# A minibinder against a bacterial ferredoxin-type domain

Let's begin with the surface our binder covers. It has two parts: a loop of mostly small and acidic residues, with backbone groups open to hydrogen bonding, and beside it a helix face that displays larger side chains. This surface belongs to a bacterial 2Fe-2S ferredoxin-type domain-containing protein.

Here is the target: MPLISFKKNMPAIEVPAGTVLMTALLEAGLPVASSCDGDGVCAKCKIIIVDGKQNLSAENDTENFLREKNGLSSEVRISCQTRVQGDITIDATYW

And here is the starting minibinder, 65 residues long: SREDMIDRAVRHLAQLKDKYRNDPRRRERLRELARIYLRDYEPEYDPSDEEIPERVVDRLIEMMQ

Backbone model:
Amino acid sequence: MPLISFKKNMPAIEVPAGTVLMTALLEAGLPVASSCDGDGVCAKCKIIIVDGKQNLSAENDTENFLREKNGLSSEVRISCQTRVQGDITIDATYW
Amino acid sequence: SREDMIDRAVRHLAQLKDKYRNDPRRRERLRELARIYLRDYEPEYDPSDEEIPERVVDRLIEMMQ
């Protein structure tokens, strides 16, 4: 099972492969910012990928649009549009 | 232009068509999402304009037929 590890000192969580990143974090009790509740309209659910970018689903057109409009750097993913397929290490500015 | 603004909003929100196709509350939800998109990404959008969000929703619902 994919393991989600954190740059901060928080316990890692295991999730089924294909789990939406935003869902995994919310179910684990972590705050994830959102104004559209994961419908891919805002870009507030951004998460920093510290390691394991190759273990995430490819960016879809929705995420590409949001990246361009919001000037998001390449290490950031839109968590509501991203599925976890293997081990990753992540961070967010408000954790 | 207004038509260009509506076209861009529809293109962005079209990814939701399957999620909301059979939702009885879809018009209300899509209107809310259209307003979020327009406010955040369309600098010419007047937030008091109620026609543009409705036109976006009309287009999206038509796509769901």
């Amino acid at each position: 099972m994919p393991l989600i590890s954190f740059k901060k000192n928080m316990p890692a969580i295991e999730v089924p492969a294909g789990t939406v990143l935003m869902t995994a974090l919310l179910e684990a009790g972590l705050p994830v910012a959102s104004s559209c509740d994961g419908d891919g309209v805002c870009a507030k659910c951004k998460i920093i990928i510290v390691d394991g970018k190759q273990n995430l689903s490819a960016e879809n057109d929705t995420e590409n649009f949001l990246r361009e409009k919001n000037g998001l750097s390449s290490e950031v993913r839109i968590s509501c549009q991203t599925r976890v397929q293997g081990d990753i290490t992540i961070d967010a500015t408000y954790w | 232009s207004r038509e260009d603004m509506i076209d861009r909003a529809v293109r962005h929100l079209a990814q939701l068509k399957d999620k909301y196709r059979n939702d009885p509350r879809r018009r209300e939800r899509l209107r809310e999402l259209a307003r979020i998109y327009l406010r955040d990404y369309e600098p010419e959008y007047d937030p008091s304009d109620e026609e543009i969000p409705e036109r976006v929703v009309d287009r999206l619902i038509e796509m769901m037929q």

Every structure and binding outcome we discuss is computed, and none is measured.

At the start, the binder's first helix sets His12, Leu13, Gln15, Leu16, Lys19 and Tyr20 against the target loop from Asp39 to Val41. Its second helix meets that loop with Arg29, Leu33 and Ile36, and reaches the target helix with Tyr37 and Tyr41. A script chooses the mutations, and each variant is built on the best design so far, which I'll call the current lead.

## Where the binder's helices meet the target

The Gln15Arg, Ile36Leu and Tyr41Leu variant is predicted to be a weaker binder than the starting design. Originally, Gln15 hydrogen-bonds to the backbone of target Asp39, Ile36 rests on target Val41, and Tyr41 links the target's loop and helix. The variant cannot be placed reliably on the target, so we can't say which mutation is responsible. The starting design remains the current lead.

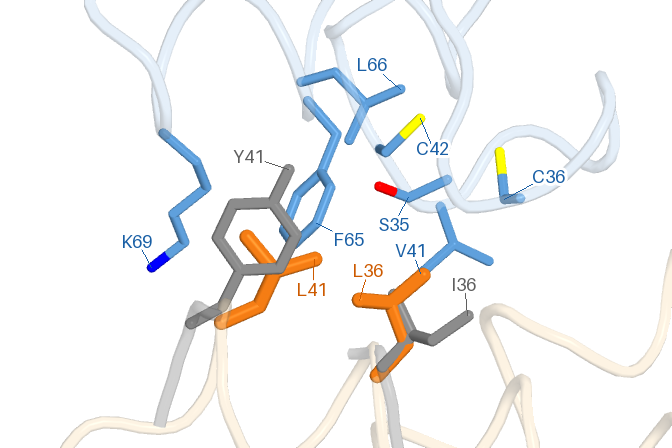
Binder mutations Tyr41Leu and Ile36Leu, with old side chains in gray and new ones in orange, appear beside target residues in blue, including Cys36, Val41 and Phe65. Here and below, any dashes link polar atoms that lie close in one sampled model; the discussion ignores those that don't recur across predictions.

For Arg29Lys, in the second helix, the prediction is essentially no change in binding. The arginine hydrogen-bonds to the backbone of target Cys36 and forms a salt bridge with target Asp39. The lysine pairs with target Asp37 instead. A positive charge still meets an acidic loop, which may make this an even trade, and we keep the arginine.

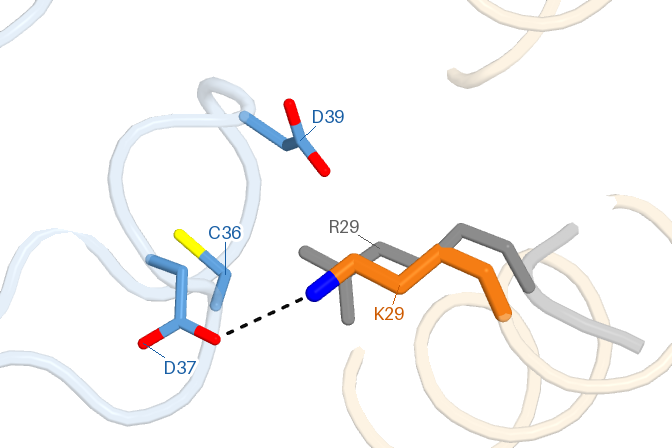
Binder mutation Arg29Lys is shown with target Cys36, Asp37 and Asp39.

His12Tyr with Gln15Arg, both in the first helix, is likely an improvement, according to the prediction. Like the histidine, Tyr12 hydrogen-bonds to the backbone of target Gly40 and lies against Phe65, though it gives up the contact with Val41. Arg15 keeps the bond to the target's Asp39 backbone, adds hydrogen bonds to the Gly40 backbone and to Thr62, and rests on Gly40. Binder Ile36 also picks up target Cys36. Arginine's reach and multiple hydrogen-bond donors plausibly suit this loop, but we can't divide the credit. Both mutations go into the current lead.

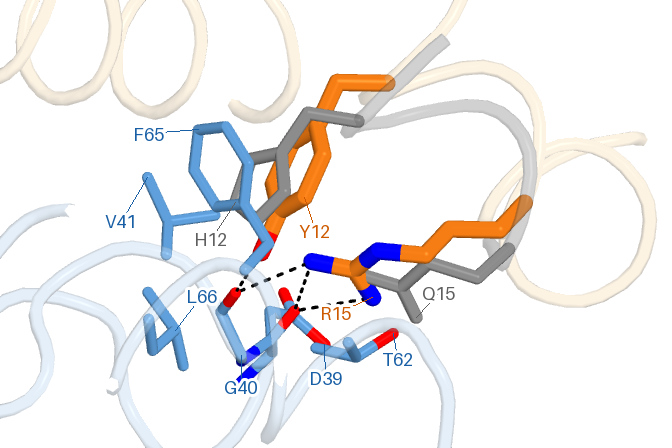
Binder mutations His12Tyr and Gln15Arg are shown with target Asp39, Gly40, Thr62 and Phe65.

Now Arg29Lys comes up again, and its computed outcome for engagement of the target is an improvement. This time the lysine retains the arginine's backbone hydrogen bond to target Cys36 and its salt bridge with Asp39, while also pairing with Asp37. Binder Ile36 gains contact with target Ser35. Notice that the same mutation fares differently on a different background, perhaps because the changes in the first helix alter how the binder sits. We carry Lys29 forward.

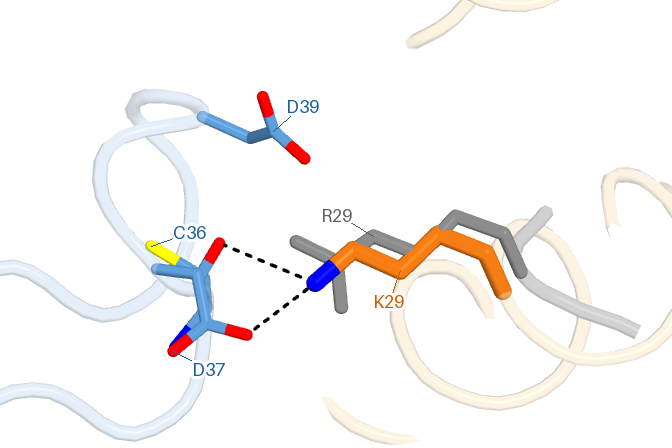
Binder mutation Arg29Lys appears beside target Cys36, Asp37 and Asp39.

## Around target Phe65 and the neighboring loop

In modelled binding, the Tyr12Glu and Tyr41Gln variant falls far short of the current lead. Glu12 still touches target Phe65 but loses the backbone bond to Gly40. Gln41 preserves the tyrosine's hydrogen bonds to the target's Val41 backbone and Asn70, and still meets Phe65, yet no longer lies against Leu66 or Lys69. Binder Lys29 also loses its salt bridges. Keeping the hydrogen bonds at position 41 is apparently not enough to protect this pair, and neither mutation stays.

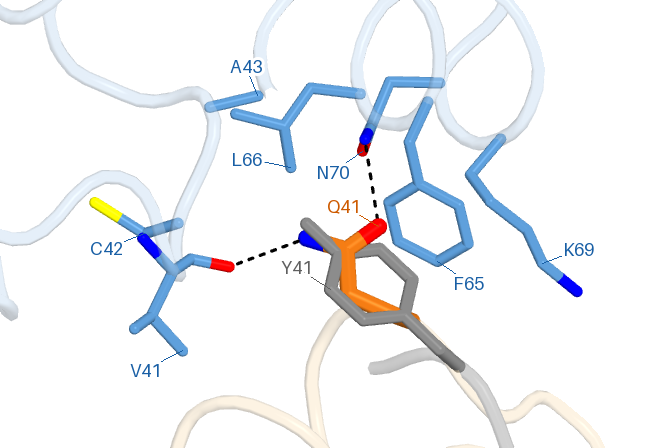
Binder mutation Tyr41Gln is shown with target Val41, Phe65, Leu66, Lys69 and Asn70.

The Tyr41Gly variant is predicted to be a much weaker binder than the current lead. Here we have the position on its own. The tyrosine ring covers target Phe65, Leu66 and Lys69, while the residue hydrogen-bonds to both loop and helix. Glycine has no side chain and manages only a hydrogen bond from its backbone to target Lys69. Binder Arg15, Lys29 and Ile36 lose contacts too, which suggests that the tyrosine helps seat the whole binder.

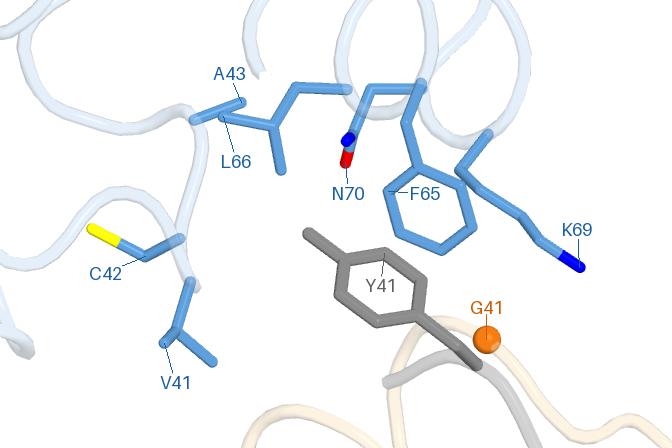
Binder mutation Tyr41Gly appears among target Val41, Phe65, Leu66 and Lys69.

For Glu32Ser, Leu33Lys and Tyr41Leu together, the predicted change in binding is a large decrease. Ser32 gives up a glancing contact with target Ser35. Lys33 stays against target Cys36 and Asp39 and gains a salt bridge with the latter, but leaves Val41, while binder Lys29 loses its own salt bridges. Leu41 still covers target Phe65, Leu66 and Lys69, but its hydrocarbon side chain cannot make the tyrosine's hydrogen bonds. Any of these losses could contribute, and the set is dropped.

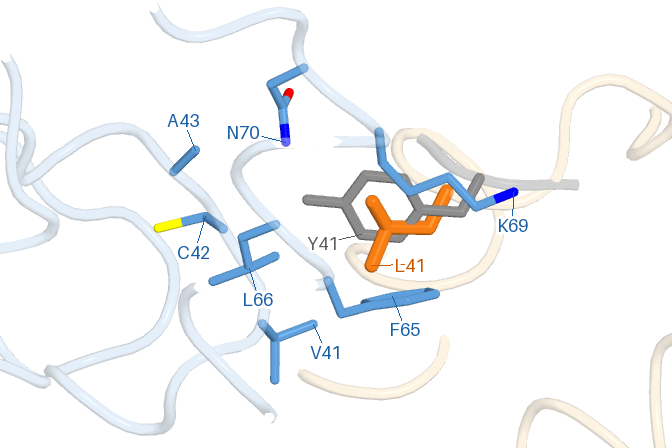
Binder mutation Tyr41Leu is shown with target Val41, Phe65, Leu66, Lys69 and Asn70.

Tyr12Ile with Tyr37Phe and Tyr41Asn is expected to be a major setback. In the current lead, each of these tyrosines leans on target Phe65. The variant has no trustworthy bound structure, so it is only an inference that removing rings at positions 12 and 41 undoes that aromatic cluster.

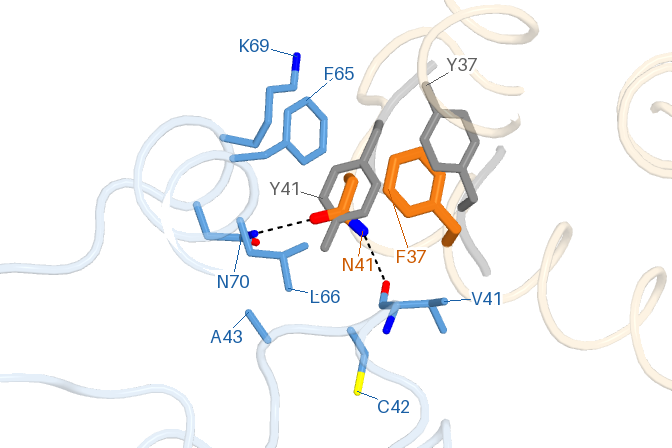
Binder mutations Tyr41Asn and Tyr37Phe appear with target Phe65, Leu66, Lys69 and Asn70.

The computed outcome of Leu16Arg, in the first helix, is a large loss in engagement of the target. The leucine sits against target Asp39. The arginine instead hydrogen-bonds to the backbone of target Asp39 and Gly40, but binder Arg15 loses its bonds to those same residues, and binder Lys29 lets go of target Asp37. The neighboring arginines seem to compete for one stretch of backbone. A new contact has to be weighed against whatever it displaces, and Leu16 stays.

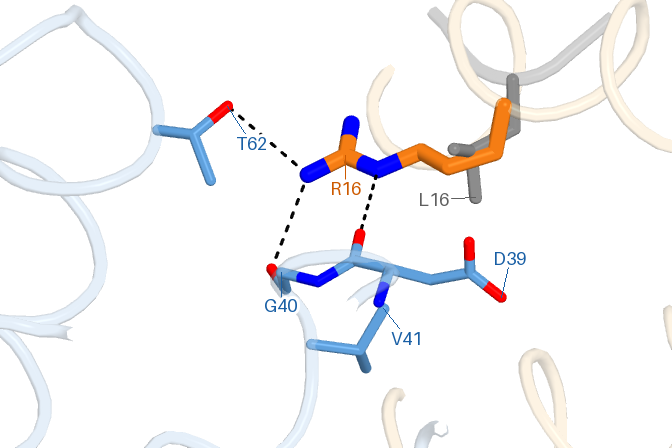
Binder mutation Leu16Arg is shown with target Asp39, Gly40, Val41 and Thr62.

The Tyr37Val and Tyr41Leu variant's predicted binding badly underperforms the current lead. Both tyrosines normally meet target Phe65, and Tyr41 supplies hydrogen bonds as well. Smaller aliphatic side chains may cover that helix face poorly, though the placement is too uncertain to tell us what they touch.

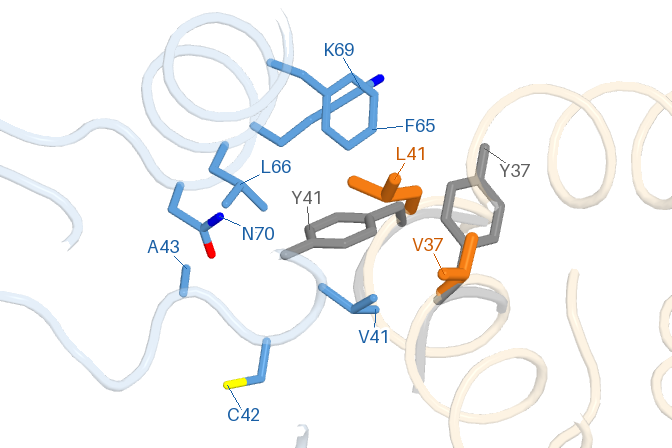
Binder mutations Tyr41Leu and Tyr37Val, with the variant laid onto the earlier design's pose, appear beside target Val41, Phe65, Leu66 and Lys69.

The Tyr12Asn variant is modelled as a far weaker binder than the current lead. Asparagine only grazes target Phe65 and does not make the backbone bond to Gly40. Further away, binder Lys29 loses its salt bridge with target Asp39, and binder Ile36 comes off target Ser35 and Cys42. This mutation isolates position 12, and it suggests that a short polar side chain cannot span the distance between loop and helix as a ring can.

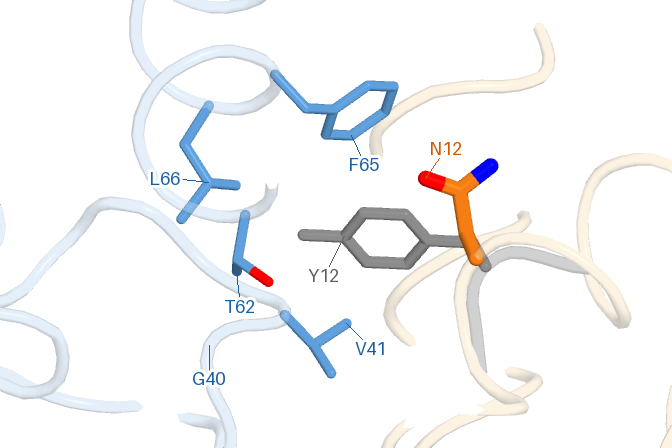
Binder mutation Tyr12Asn is shown with target Gly40, Val41, Thr62 and Phe65.

For Tyr12Glu with Tyr37Phe, the computed change in binding is a steep decrease. Both new side chains still touch target Phe65, and binder Arg15 gains packing against target Thr62, but the bond from position 12 to target Gly40 is gone. Glutamate also brings negative charge toward an acidic loop. That makes it my main suspect, although Tyr37Phe is not tested alone here. Both tyrosines stay.

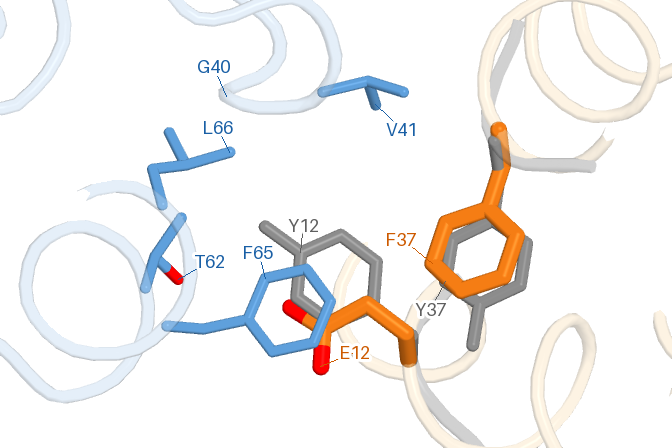
Binder mutations Tyr12Glu and Tyr37Phe appear with target Gly40, Thr62 and Phe65.

Tyr12Ile with Tyr41Asn is, by prediction, a severe setback. The pair removes the tyrosines that each connect the target's loop backbone to Phe65, and no dependable bound arrangement emerges to show what replaces them. We saw these mutations earlier alongside Tyr37Phe, and now we see that a large loss occurs without it.

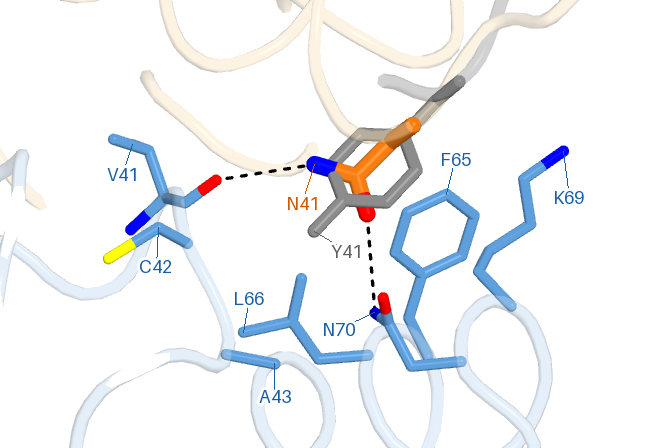
Binder mutation Tyr41Asn is shown with target Val41, Phe65, Lys69 and Asn70.

The modelled outcome of Tyr12Phe, Lys29Arg and Tyr41Asn is a heavy loss in engagement of the target. Phe12 lies against target Val41 and Phe65 but, lacking a hydroxyl, drops the bond to Gly40. Arg29 gives up the salt bridge with target Asp37. Asn41 touches target Phe65 and Lys69 and bonds to Lys69 through its backbone, while losing Leu66 and the hydrogen bonds to Val41 and Asn70. Each position gives something up, so we can't single one out.

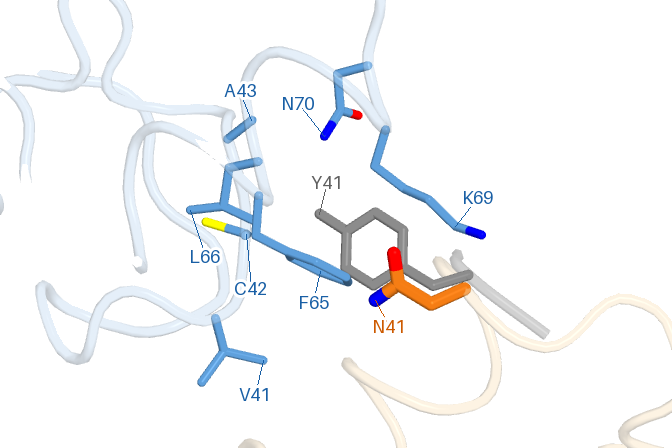
Binder mutation Tyr41Asn appears among target Val41, Phe65, Leu66, Lys69 and Asn70.

The Tyr41His variant's computed binding trails the current lead by a wide margin. Histidine keeps the backbone bond to target Val41 and the contact with Phe65, but loses Leu66, Lys69 and Asn70. Binder Lys29 also loses its salt bridge with target Asp39, and binder Ile36 leaves target Cys42. So a polar ring alone seems insufficient, and the site appears to favor tyrosine's full size. The current lead still carries just His12Tyr, Gln15Arg and Arg29Lys.

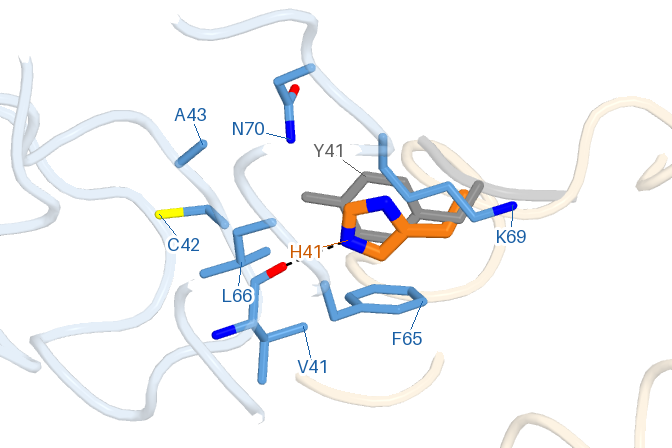
Binder mutation Tyr41His is shown with target Val41, Phe65, Leu66, Lys69 and Asn70.

## The rim near target Ser35 and Cys42

The Asn22Arg and Glu32Gln variant is predicted to be a stronger binder than the current lead. Position 22, in a binder loop, has no lasting contact with the target before or after. In the second helix, Glu32 only brushes target Ser35, whereas Gln32 hydrogen-bonds to its backbone. Both mutations also make the binder more positive, which may help near an acidic loop. We can't separate their effects, and both are carried forward.

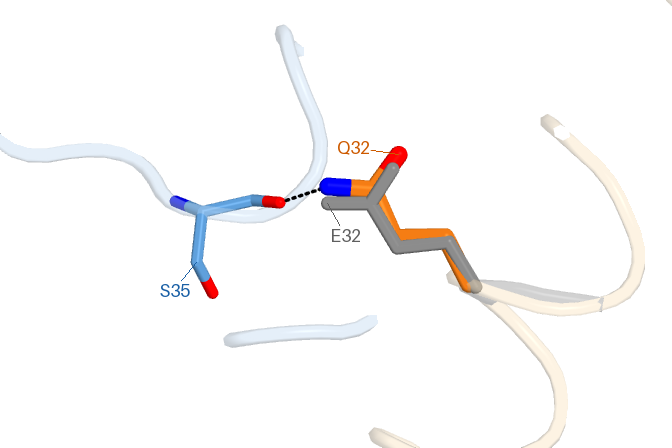
Binder mutation Glu32Gln appears beside target Ser35.

For Arg39Glu, Asp40Ala and Pro53Val in the binder, the predicted change in binding is an increase. Positions 39 and 40 are in the second helix, and 53 is in the third. Of the old residues, only Asp40 even skims the target, at Cys42, and none of the new ones holds a contact. Binder Leu33 actually loses touch with target Val41. The contacts don't explain this gain, but all three mutations join the current lead.

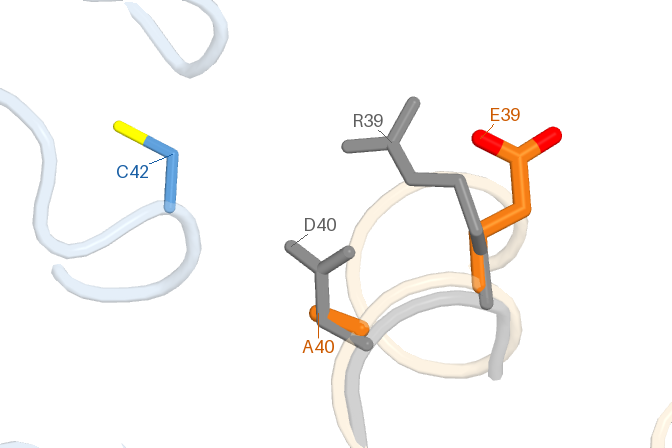
Binder mutations Asp40Ala and Arg39Glu are shown with target Cys42.

## From target Asp39 across to the helix face

Leu13Tyr with Tyr20His, both in the first helix, is expected to be a large setback. Leu13 makes only slight contact with target Val41, while Tyr20 rests against target Asp39 and hydrogen-bonds to it. A bulkier residue at 13 might crowd the interface, and a shorter one at 20 might miss the aspartate, but the variant's placement is too uncertain to check either idea. Neither is kept.

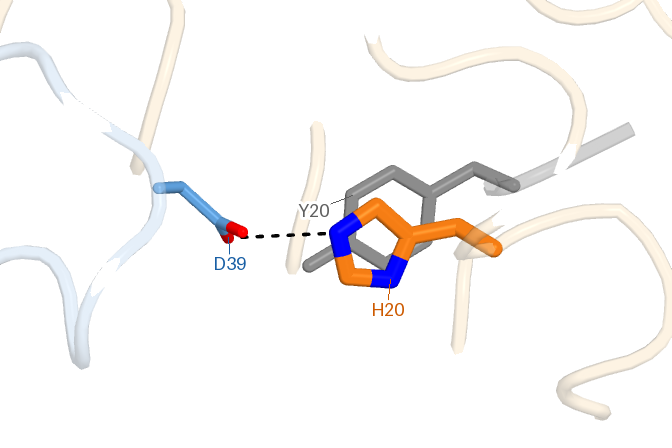
Binder mutation Tyr20His appears beside target Asp39.

The computed outcome of Leu16Arg with Tyr41Gln is a sharp loss in engagement of the target. The current lead has Leu16 against target Asp39, and Tyr41 stretching from target Val41 to Phe65, Leu66, Lys69 and Asn70. We have no reliable view of the new contacts. The result agrees with the earlier variants containing either mutation, and the current lead stands.

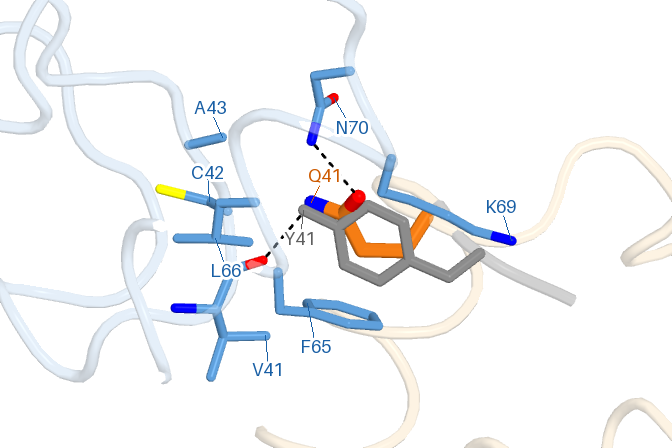
Binder mutation Tyr41Gln is shown with target Val41, Phe65, Leu66, Lys69 and Asn70.

## The interface as a whole

The best design overall carries His12Tyr, Gln15Arg, Asn22Arg, Arg29Lys, Glu32Gln, Arg39Glu, Asp40Ala and Pro53Val. It is predicted to bind far better than the starting design, and its interface is modelled with confidence.

Here is its sequence: SREDMIDRAVRYLARLKDKYRRDPRRREKLRQLARIYLEAYEPEYDPSDEEIVERVVDRLIEMMQ

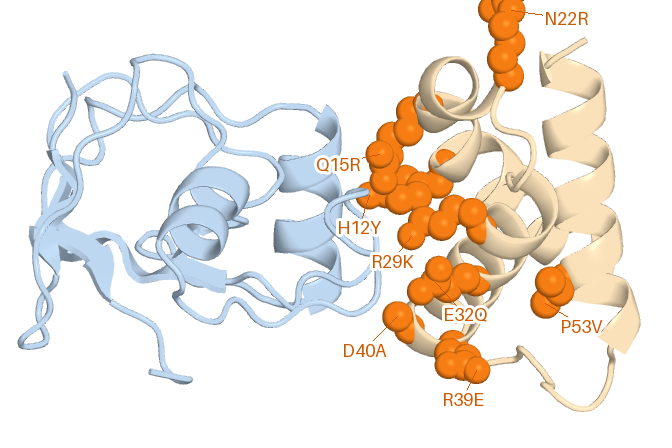
The whole final complex shows the target in pale blue and the binder in pale orange, with side chains that differ from the start as orange spheres.

So what does this target want from a binder? Where its loop meets its helix, the predictions favor large aromatic side chains that can also hydrogen-bond. Binder Tyr12 joins the target's Gly40 backbone to Phe65, and binder Tyr41 joins the target's Val41 backbone to the helix face, with binder Tyr37 alongside on Phe65. Every variant that replaces Tyr12 or Tyr41 fares worse, and the cleanest evidence comes from Tyr12Asn, Tyr41Gly and Tyr41His, each made alone.

Along the acidic loop, the predictions favor well-placed hydrogen-bond donors and positive charges. On the binder, that means Arg15 and Gln32 for the target backbone, though each arrives with a partner mutation, and Lys29 for target Asp37 and Asp39. Binder Lys19 and Tyr20 also hold target Asp39, while the aliphatic binder residues Leu16, Leu33 and Ile36 pack against the loop.

What the predictions disfavor is shrinking the tyrosines at binder positions 12 and 41, or adding a positive side chain that competes for partners already engaged, as arginine appears to do at position 16. They favor keeping the rings against the target helix and giving each polar side chain room to reach the loop.